Designing a nanobody against a YfcL family protein

The target is a YfcL family protein from Gammaproteobacteria.

Target sequence: MTAKILTDLYQYFDSILEQDDADILFASSYIRGFIAVEAVAFGDDEQVLSVELYQQVSDKMSAAKAELTPQDITIVVNFWQQLKDYFKC

Starting nanobody, numbered sequentially along the chain: QVQLQESGGGLVQPGGSLRLSCAASGFTFSDYYMYWVRQAPEKGLEWVSTISPKGGFTYYKESVKGRFTVSRDNAKNTLYLQMNSLKPEDAAQYYCATFPYSGGRKRGYYRGQGTQVTVSS

Predicted starting complex, target first:
Amino acid sequence: MTAKILTDLYQYFDSILEQDDADILFASSYIRGFIAVEAVAFGDDEQVLSVELYQQVSDKMSAAKAELTPQDITIVVNFWQQLKDYFKC
Amino acid sequence: QVQLQESGGGLVQPGGSLRLSCAASGFTFSDYYMYWVRQAPEKGLEWVSTISPKGGFTYYKESVKGRFTVSRDNAKNTLYLQMNSLKPEDAAQYYCATFPYSGGRKRGYYRGQGTQVTVSS
């Protein structure tokens, strides 16, 4: 199994910009902002995606829930949970 | 009807500056996150920057952080991208984008026709 680095995740999110699923586009674009902020503490864009980064992003998004409608929270949370396996180290 | 119109692109030398604008209409601009994406020749779309609905939170792709500043004027329904210290790798068609709910609970994806940024050595 090839290790996953942050650049790979960003390339995946960029590929979503070409798709026509607006909910996944919103969720990925929203989550990407949190990742961009929290990842700085773990290294540059070539960092290996870690469980610790996943947890930090999860905590910050949980603290920011009041910014989103319940529908948007559900969309974001469901997509974020699908990405958990990328953060293995 | 949602409309997004980018402007302000042009030709600059490396190290130069440009300010892009995105005029928005057809939705409640101040309720939605706004995004800048770009596309270089023969490449896919690439996220550049995000700004929260009220402008309190801004996010940047690492390669542009410190050089680009996203802002918005909600009274004018306009999104901005100030681009400083431009590099050849920044040359691209720049688009603003957003995901407003249209006519109910179905989210749309809207992007303008873009504005060209060219950086020549």
């Amino acid at each position: 199994m090839t290790a996953k680095i942050l650049t790979d995740l960003y390339q995946y999110f960029d590929s979503i910009l070409e798709q026509d699923d607006a909910d996944i586009l919103f969720a990925s674009s929203y989550i990407r902002g949190f990742i961009a902020v929290e990842a700085v503490a773990f290294g540059d864009d070539e960092q290996v995606l870690s469980v610790e980064l996943y947890q930090q992003v999860s905590d910050k998004m949980s603290a920011a829930k009041a910014e989103l409608t319940p529908q948007d929270i559900t969309i974001v949370v469901n997509f974020w949970q699908q990405l958990k396996d990328y953060f293995k180290c | 009807q949602v409309q997004l119109q980018e402007s302000g692109g042009g030709l600059v030398q490396p190290g130069g500056s440009l300010r892009l604008s995105c005029a928005a209409s057809g939705f409640t601009f101040s309720d939605y996150y706004m995004y800048w994406v770009r596309q270089a020749p023969e490449k896919g779309l690439e996220w550049v920057s995000t700004i929260s609905p009220k402008g309190g939170f801004t996010y940047y792709k690492e390669s542009v952080k410190g050089r680009f500043t996203v802002s918005r004027d909600n009274a004018k329904n306009t999104l901005y991208l100030q681009m400083n210290s431009l590099k050849p790798e920044d040359a691209a068609q720049y688009y603003c984008a957003t995901f407003p709910y249209s006519g109910g609970r179905k989210r749309g994806y809207y992007r303008g026709q873009g504005t060209q940024v060219t950086v020549s050595s």

All structures and binding changes described here are computational predictions rather than experimental observations.

Variant 1. What does F99->M do to the starting nanobody? F99, in CDR3, rests against the target's helical residues L25, F26 and S29.

Result: Predicted binding is stronger, and this variant becomes the parent sequence, the basis for further substitutions. M99 keeps target L25 and F26 but leaves S29. A flexible hydrophobic chain may fit here better than a rigid ring.

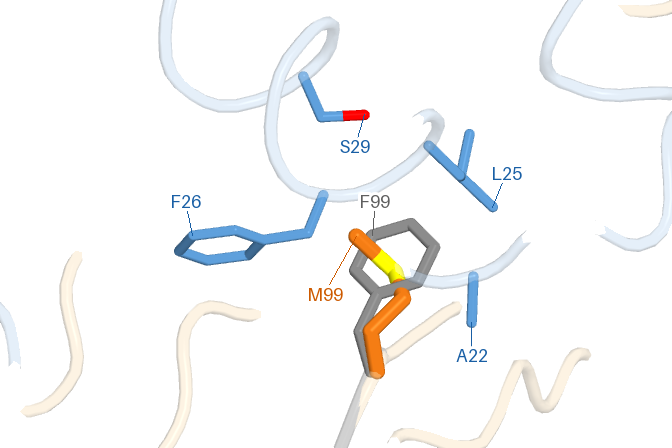
F99->M near target L25, F26 and S29, with the old side chain gray, the new one orange and target residues blue. Dashes in these pictures mark polar contacts in a single prediction; the text counts only contacts that most of the models share.

Variant 2. How does M99->Y fare, replacing the methionine that touches target L25 and F26?

Result: It is expected to be a weaker binder, so M99 stays. Y99 keeps both contacts and hydrogen-bonds to target S29, but binder Y109 loses its hydrogen bond to the target's L17 backbone. Accommodating the ring may cost more than the new bond returns.

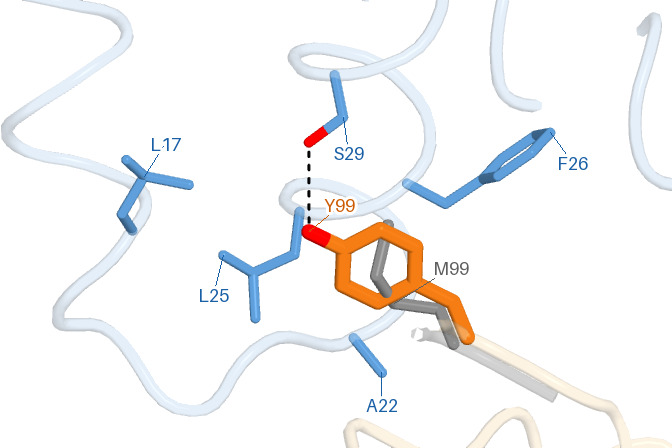
M99->Y near target L17, L25, F26 and S29.

Variant 3. What follows from R107->L? This CDR3 arginine lies against target A22 and F26 and forms salt bridges with D23 and D72.

Result: Predicted binding is far weaker, and R107 is retained. The variant cannot be placed reliably on the target. Leucine is hydrophobic but cannot pair with aspartates, so the lost charge is a likely cause.

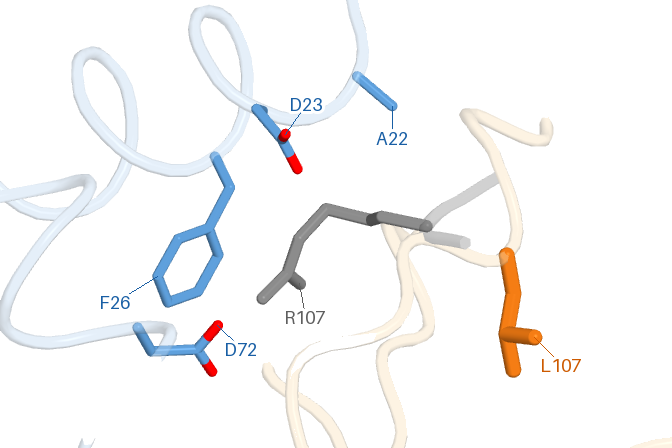
R107->L overlaid on the parent's pose, near target A22, D23, F26 and D72.

Variant 4. What is the effect of Y33->R + Y101->D + Y109->S? In CDR1, Y33 touches target Y30 and hydrogen-bonds to E67. In CDR3, Y101 contacts target Q71 and hydrogen-bonds to D72, while Y109 touches target A22 and L25 and bonds to the L17 backbone.

Result: The combination is predicted to be highly deleterious and is dropped. No dependable binding arrangement emerges. Losing the rings and placing an aspartate near target D72 could both contribute.

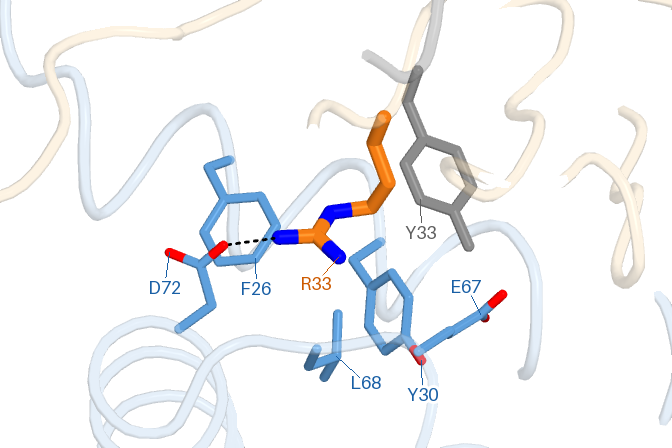
Y33->R near target F26, Y30, E67 and L68.

Variant 5. What happens with K54->S + Y59->R in CDR2? K54 has no lasting target contact, and Y59 lies against G33 and V37 on a target helix.

Result: The pair is predicted to boost binding and joins the parent sequence. R59 keeps the same partners, while S54 hydrogen-bonds to E67 in a target loop through both side chain and backbone. Binder S52 also bonds to that glutamate, binder P53 settles against it, and binder F57 meets target F34. The small serine may let CDR2 close around the carboxylate, although neither substitution is tested alone.

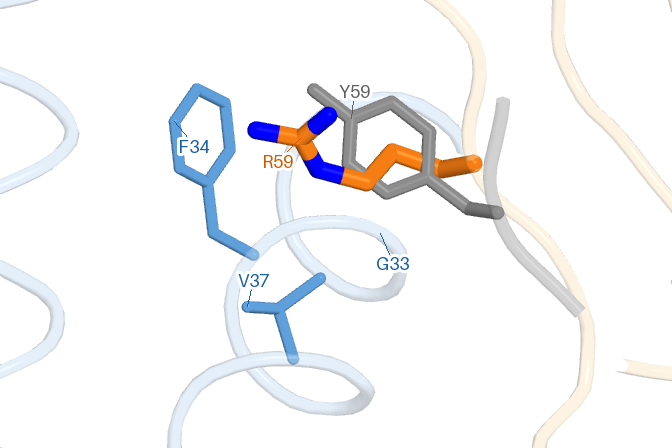
Y59->R near target G33, F34 and V37.

Variant 6. How does S52->Y + Y101->L + Y109->D compare with the parent sequence? The old residues hydrogen-bond to target E67, D72 and the L17 backbone, respectively. Y101 also touches target Q71, and Y109 target L25.

Result: It is expected to be a much weaker binder and is set aside. Its position on the target is uncertain, but crowding at binder position 52 and lost hydrogen bonds are plausible causes.

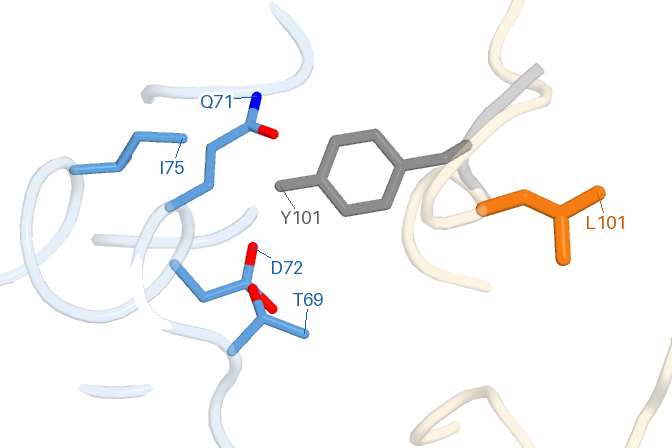
Y101->L overlaid on the parent's pose, near target T69, Q71 and D72.

Variant 7. What does S54->G + Y109->R do? S54 hydrogen-bonds to target E67, while Y109 bonds to the target's L17 backbone and leans on L25.

Result: Predicted binding is far weaker, with no trustworthy model of the complex, and the parent sequence stands. Glycine removes a hydroxyl and arginine brings charge to a hydrophobic patch, so either could be responsible.

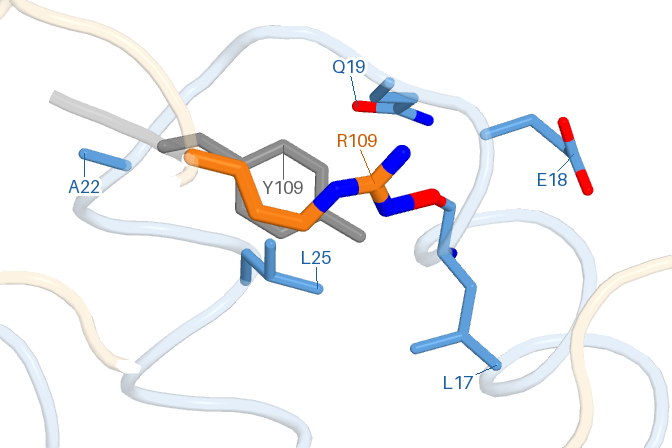
Y109->R near target L17, A22 and L25.

Variant 8. What comes of Y33->L + T50->L + M99->I? Y33 now contacts target F26, Y30 and L68, T50 in CDR2 grazes target S29, and M99 touches target L25 and F26.

Result: The set is predicted to diminish binding greatly and is not kept. L33 retains target F26 and Y30 but loses L68, L50 only brushes target S29 and Y30, and I99 adds target A22. Binder K61 also approaches the similarly charged target R32. Branched side chains may fit this surface poorly, though their separate effects are unknown.

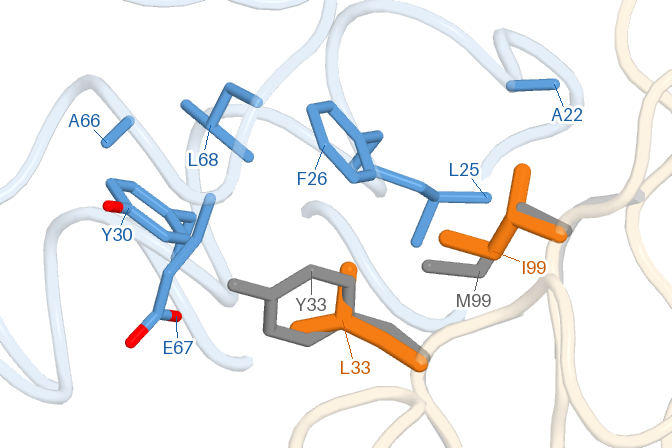
Y33->L and M99->I near target A22, L25, F26, Y30 and L68.

Variant 9. How does R59->L + R105->N fare? R59 rests on target G33 and V37, while R105 in CDR3 lies against target Q71 and makes a backbone hydrogen bond with it.

Result: Predicted binding is much weaker, so both arginines stay. L59 reaches only target G33, and N105 scarcely meets target Q71, losing the bond. Shorter reach at either position may explain this.

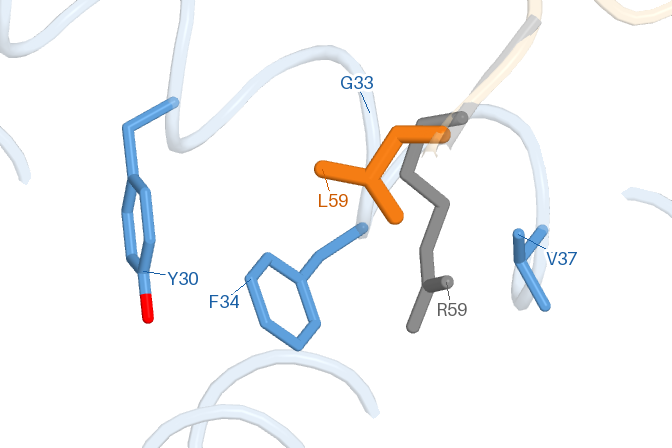
R59->L near target G33, F34 and V37.

Variant 10. What follows from G56->I + Y109->A? G56 in CDR2 skims target E67, and Y109 contacts target L25 and bonds to the L17 backbone.

Result: The pair is predicted to be strongly deleterious and is discarded. No reliable pose is found. Alanine cannot supply tyrosine's ring or hydroxyl, and isoleucine may strain a loop built around glycine.

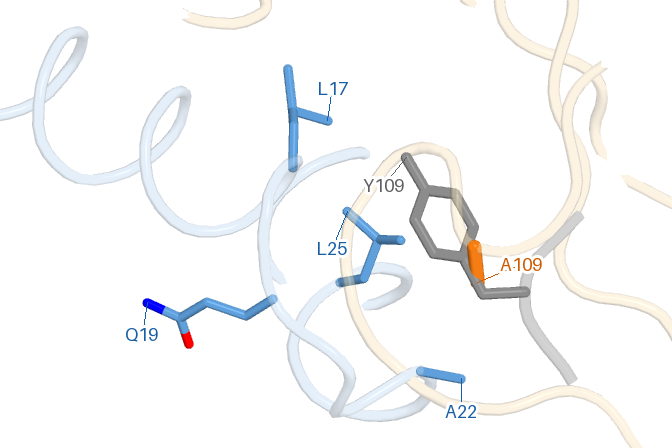
Y109->A overlaid on the parent's pose, near target L17, A22 and L25.

Variant 11. What is the effect of Y35->L, at a CDR1 position that touches target S29?

Result: Predicted binding is far weaker, and the parent sequence is unchanged. L35 still touches target S29. Binder M99 trades target L25 for S29, while binder F57 and P100 gain target Y30 and A22, respectively. Target E67 loses its contact with binder P53 and its backbone bond from S54, suggesting an indirect cost as the loops shift in this sequence.

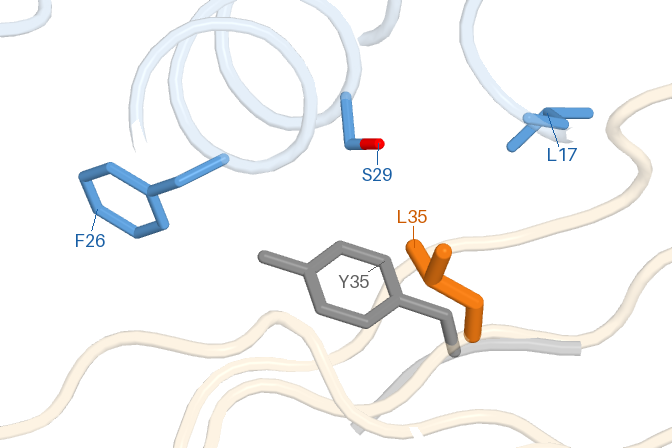
Y35->L near target L17, F26 and S29.

Variant 12. What does P53->N do? This CDR2 proline sits against target E67.

Result: It is predicted to diminish binding sharply, so P53 stays. N53 makes no persistent contact. Binder Y33 loses target Y30 and L68, and framework L45 loses target E18. Binder F57 gains target Y30 and E67, and binder K61 nears target R32. Proline's rigidity probably helps position the surrounding interface.

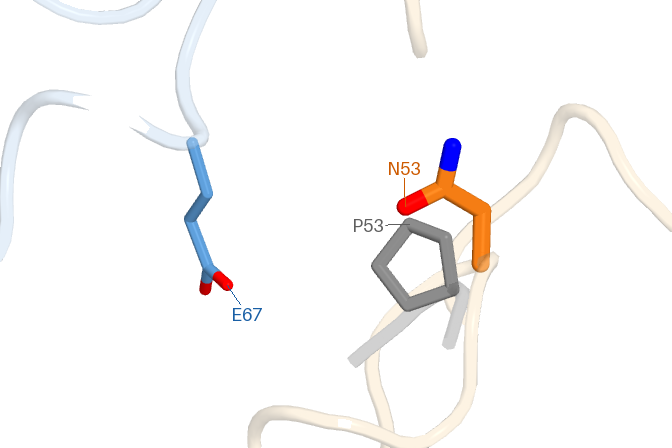
P53->N near target E67.

Variant 13. What happens with R107->Q + G108->F in CDR3? R107 pairs with target D23 and D72 and touches A22 and F26, while G108 only grazes target A22.

Result: This is expected to be a far weaker binder and is dropped. Its placement is unresolved. Losing the positive charge may again be costly, and the bulky phenylalanine could add crowding.

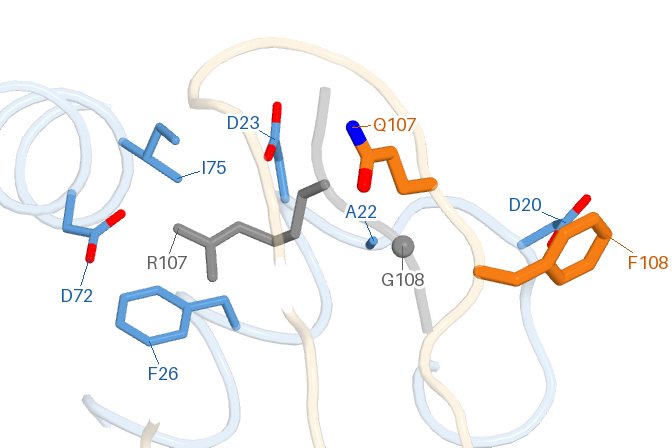
R107->Q + G108->F overlaid on the parent's pose, near target A22, D23, F26 and D72.

Variant 14. How does Y33->W + R105->G + R107->I fare? Y33 contacts target F26, Y30 and L68, R105 engages target Q71, and R107 bridges target D23 and D72.

Result: Predicted binding is much weaker, with no convincing pose, and the parent sequence stands. Removing R107 could suffice to explain this, so little can be concluded about the other substitutions.

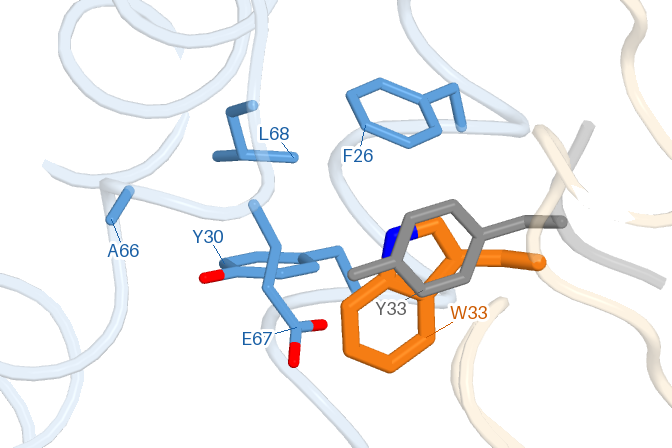
Y33->W near target F26, Y30 and L68.

Variant 15. What comes of F57->L + R105->K? F57 in CDR2 rests on target F34, and R105 touches target Q71 and makes a backbone hydrogen bond with it.

Result: The pair is predicted to be highly deleterious and is not kept. L57 only brushes target F34, and K105 has no stable partner. Binder W47 loses target G33, while binder Y101 and R111 lose hydrogen bonds to target D72 and the L17 backbone, respectively. Preserving hydrophobicity and charge seems insufficient when shape changes.

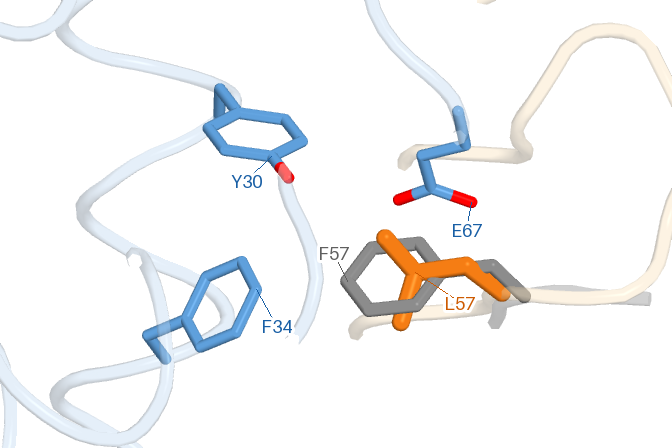
F57->L near target Y30, F34 and E67.

Variant 16. What is the effect of Y35->L + K106->N + G108->S? Y35 touches target S29. In CDR3, K106 has no lasting contact and G108 grazes target A22.

Result: The combination is predicted to be beneficial and becomes the parent sequence. L35 keeps target S29, while N106 and S108 make no steady contact. Binder F57 gains target Y30, binder E62 gains target Y10, and binder K61 nears target R32. Binder M99 loses target L25, and binder Y101 loses target Q71 and its bond to D72. These contacts do not readily explain the gain. Since Y35->L alone is predicted to be very harmful, one or both CDR3 substitutions may reshape the loop in a way that suits it.

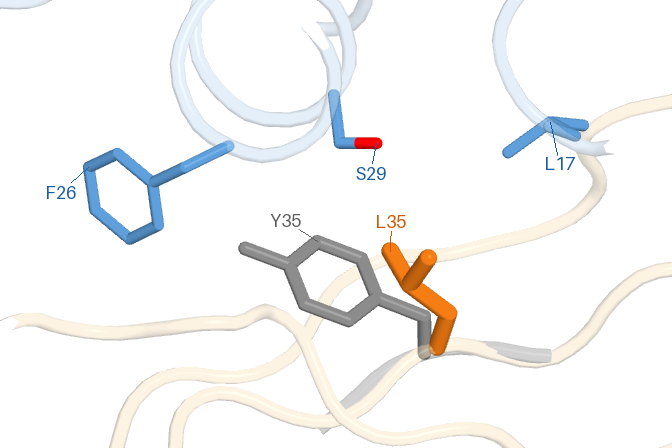
Y35->L near target L17, F26 and S29.

Variant 17. What follows from S54->K + R59->Y + M99->V? S54 hydrogen-bonds to target E67, R59 touches target G33, and M99 now lies against target F26, S29 and Y30.

Result: Predicted binding is far weaker, and the parent sequence stands. K54 loses the bonds to target E67, Y59 keeps target G33, and V99 sits against target A22, L25 and F26. CDR3 regains contacts with target Q71 and D72, but binder F57 loses target Y30 and F34, and binder W47 loses target G33. Undoing variant 5 probably contributes, and valine's share cannot be separated.

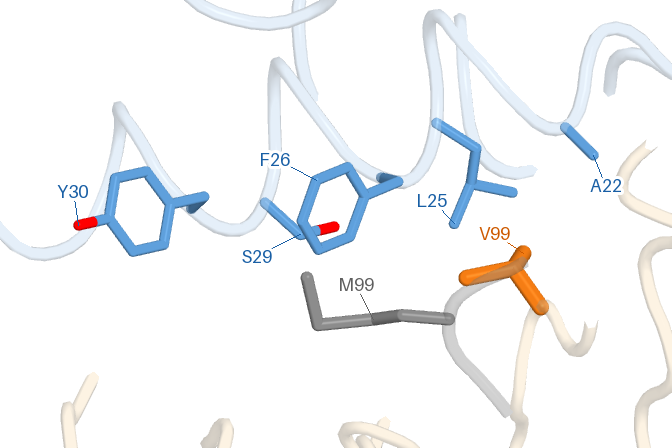
M99->V near target A22, L25, F26, S29 and Y30.

The best design is variant 16, carrying Y35->L + K54->S + Y59->R + F99->M + K106->N + G108->S. It is expected to be a much stronger binder than the starting nanobody, and its interface is modelled with confidence.

Final sequence: QVQLQESGGGLVQPGGSLRLSCAASGFTFSDYYMLWVRQAPEKGLEWVSTISPSGGFTRYKESVKGRFTVSRDNAKNTLYLQMNSLKPEDAAQYYCATMPYSGGRNRSYYRGQGTQVTVSS

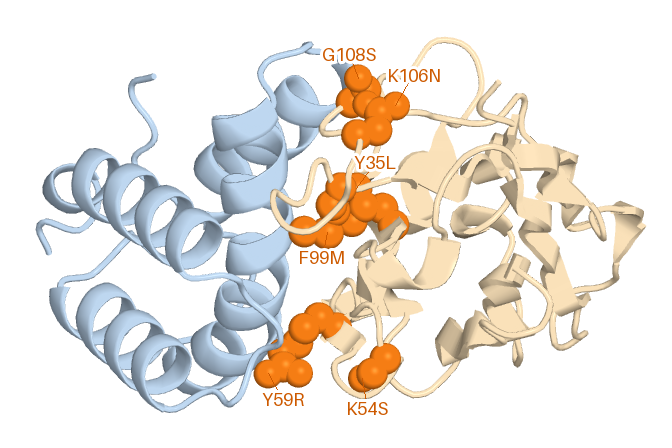
The final complex, with the target pale blue, the binder pale orange and side chains that differ from the start as orange spheres.

The predictions favor a binder that covers the target's hydrophobic helical surface and supplies polar partners for the acidic residues around it. At the center, they favor flexible M99 over an aromatic ring, with binder Y33, F57 and P100 helping to cover target L25, F26, Y30 and F34. Binder Y109 contacts target L17 and L25. The untested framework residues V37, L45, E46 and W47 extend the interface along target D14, L17 and E18.

For target E67, the preferred partners are small hydrogen-bonding S52 and S54 flanking rigid P53. Target D23 calls for positively charged R107, and target D72 is met by binder Y101 and S102. Binder R59, favored together with S54, lays its long side chain against target G33.

The predictions argue against removing the binder's charge at 107, replacing its proline at 53, or introducing L35 without the accompanying CDR3 substitutions. Replacing binder Y33, F57, Y101, R105 or Y109 also looks risky, although that evidence comes only from combined substitutions.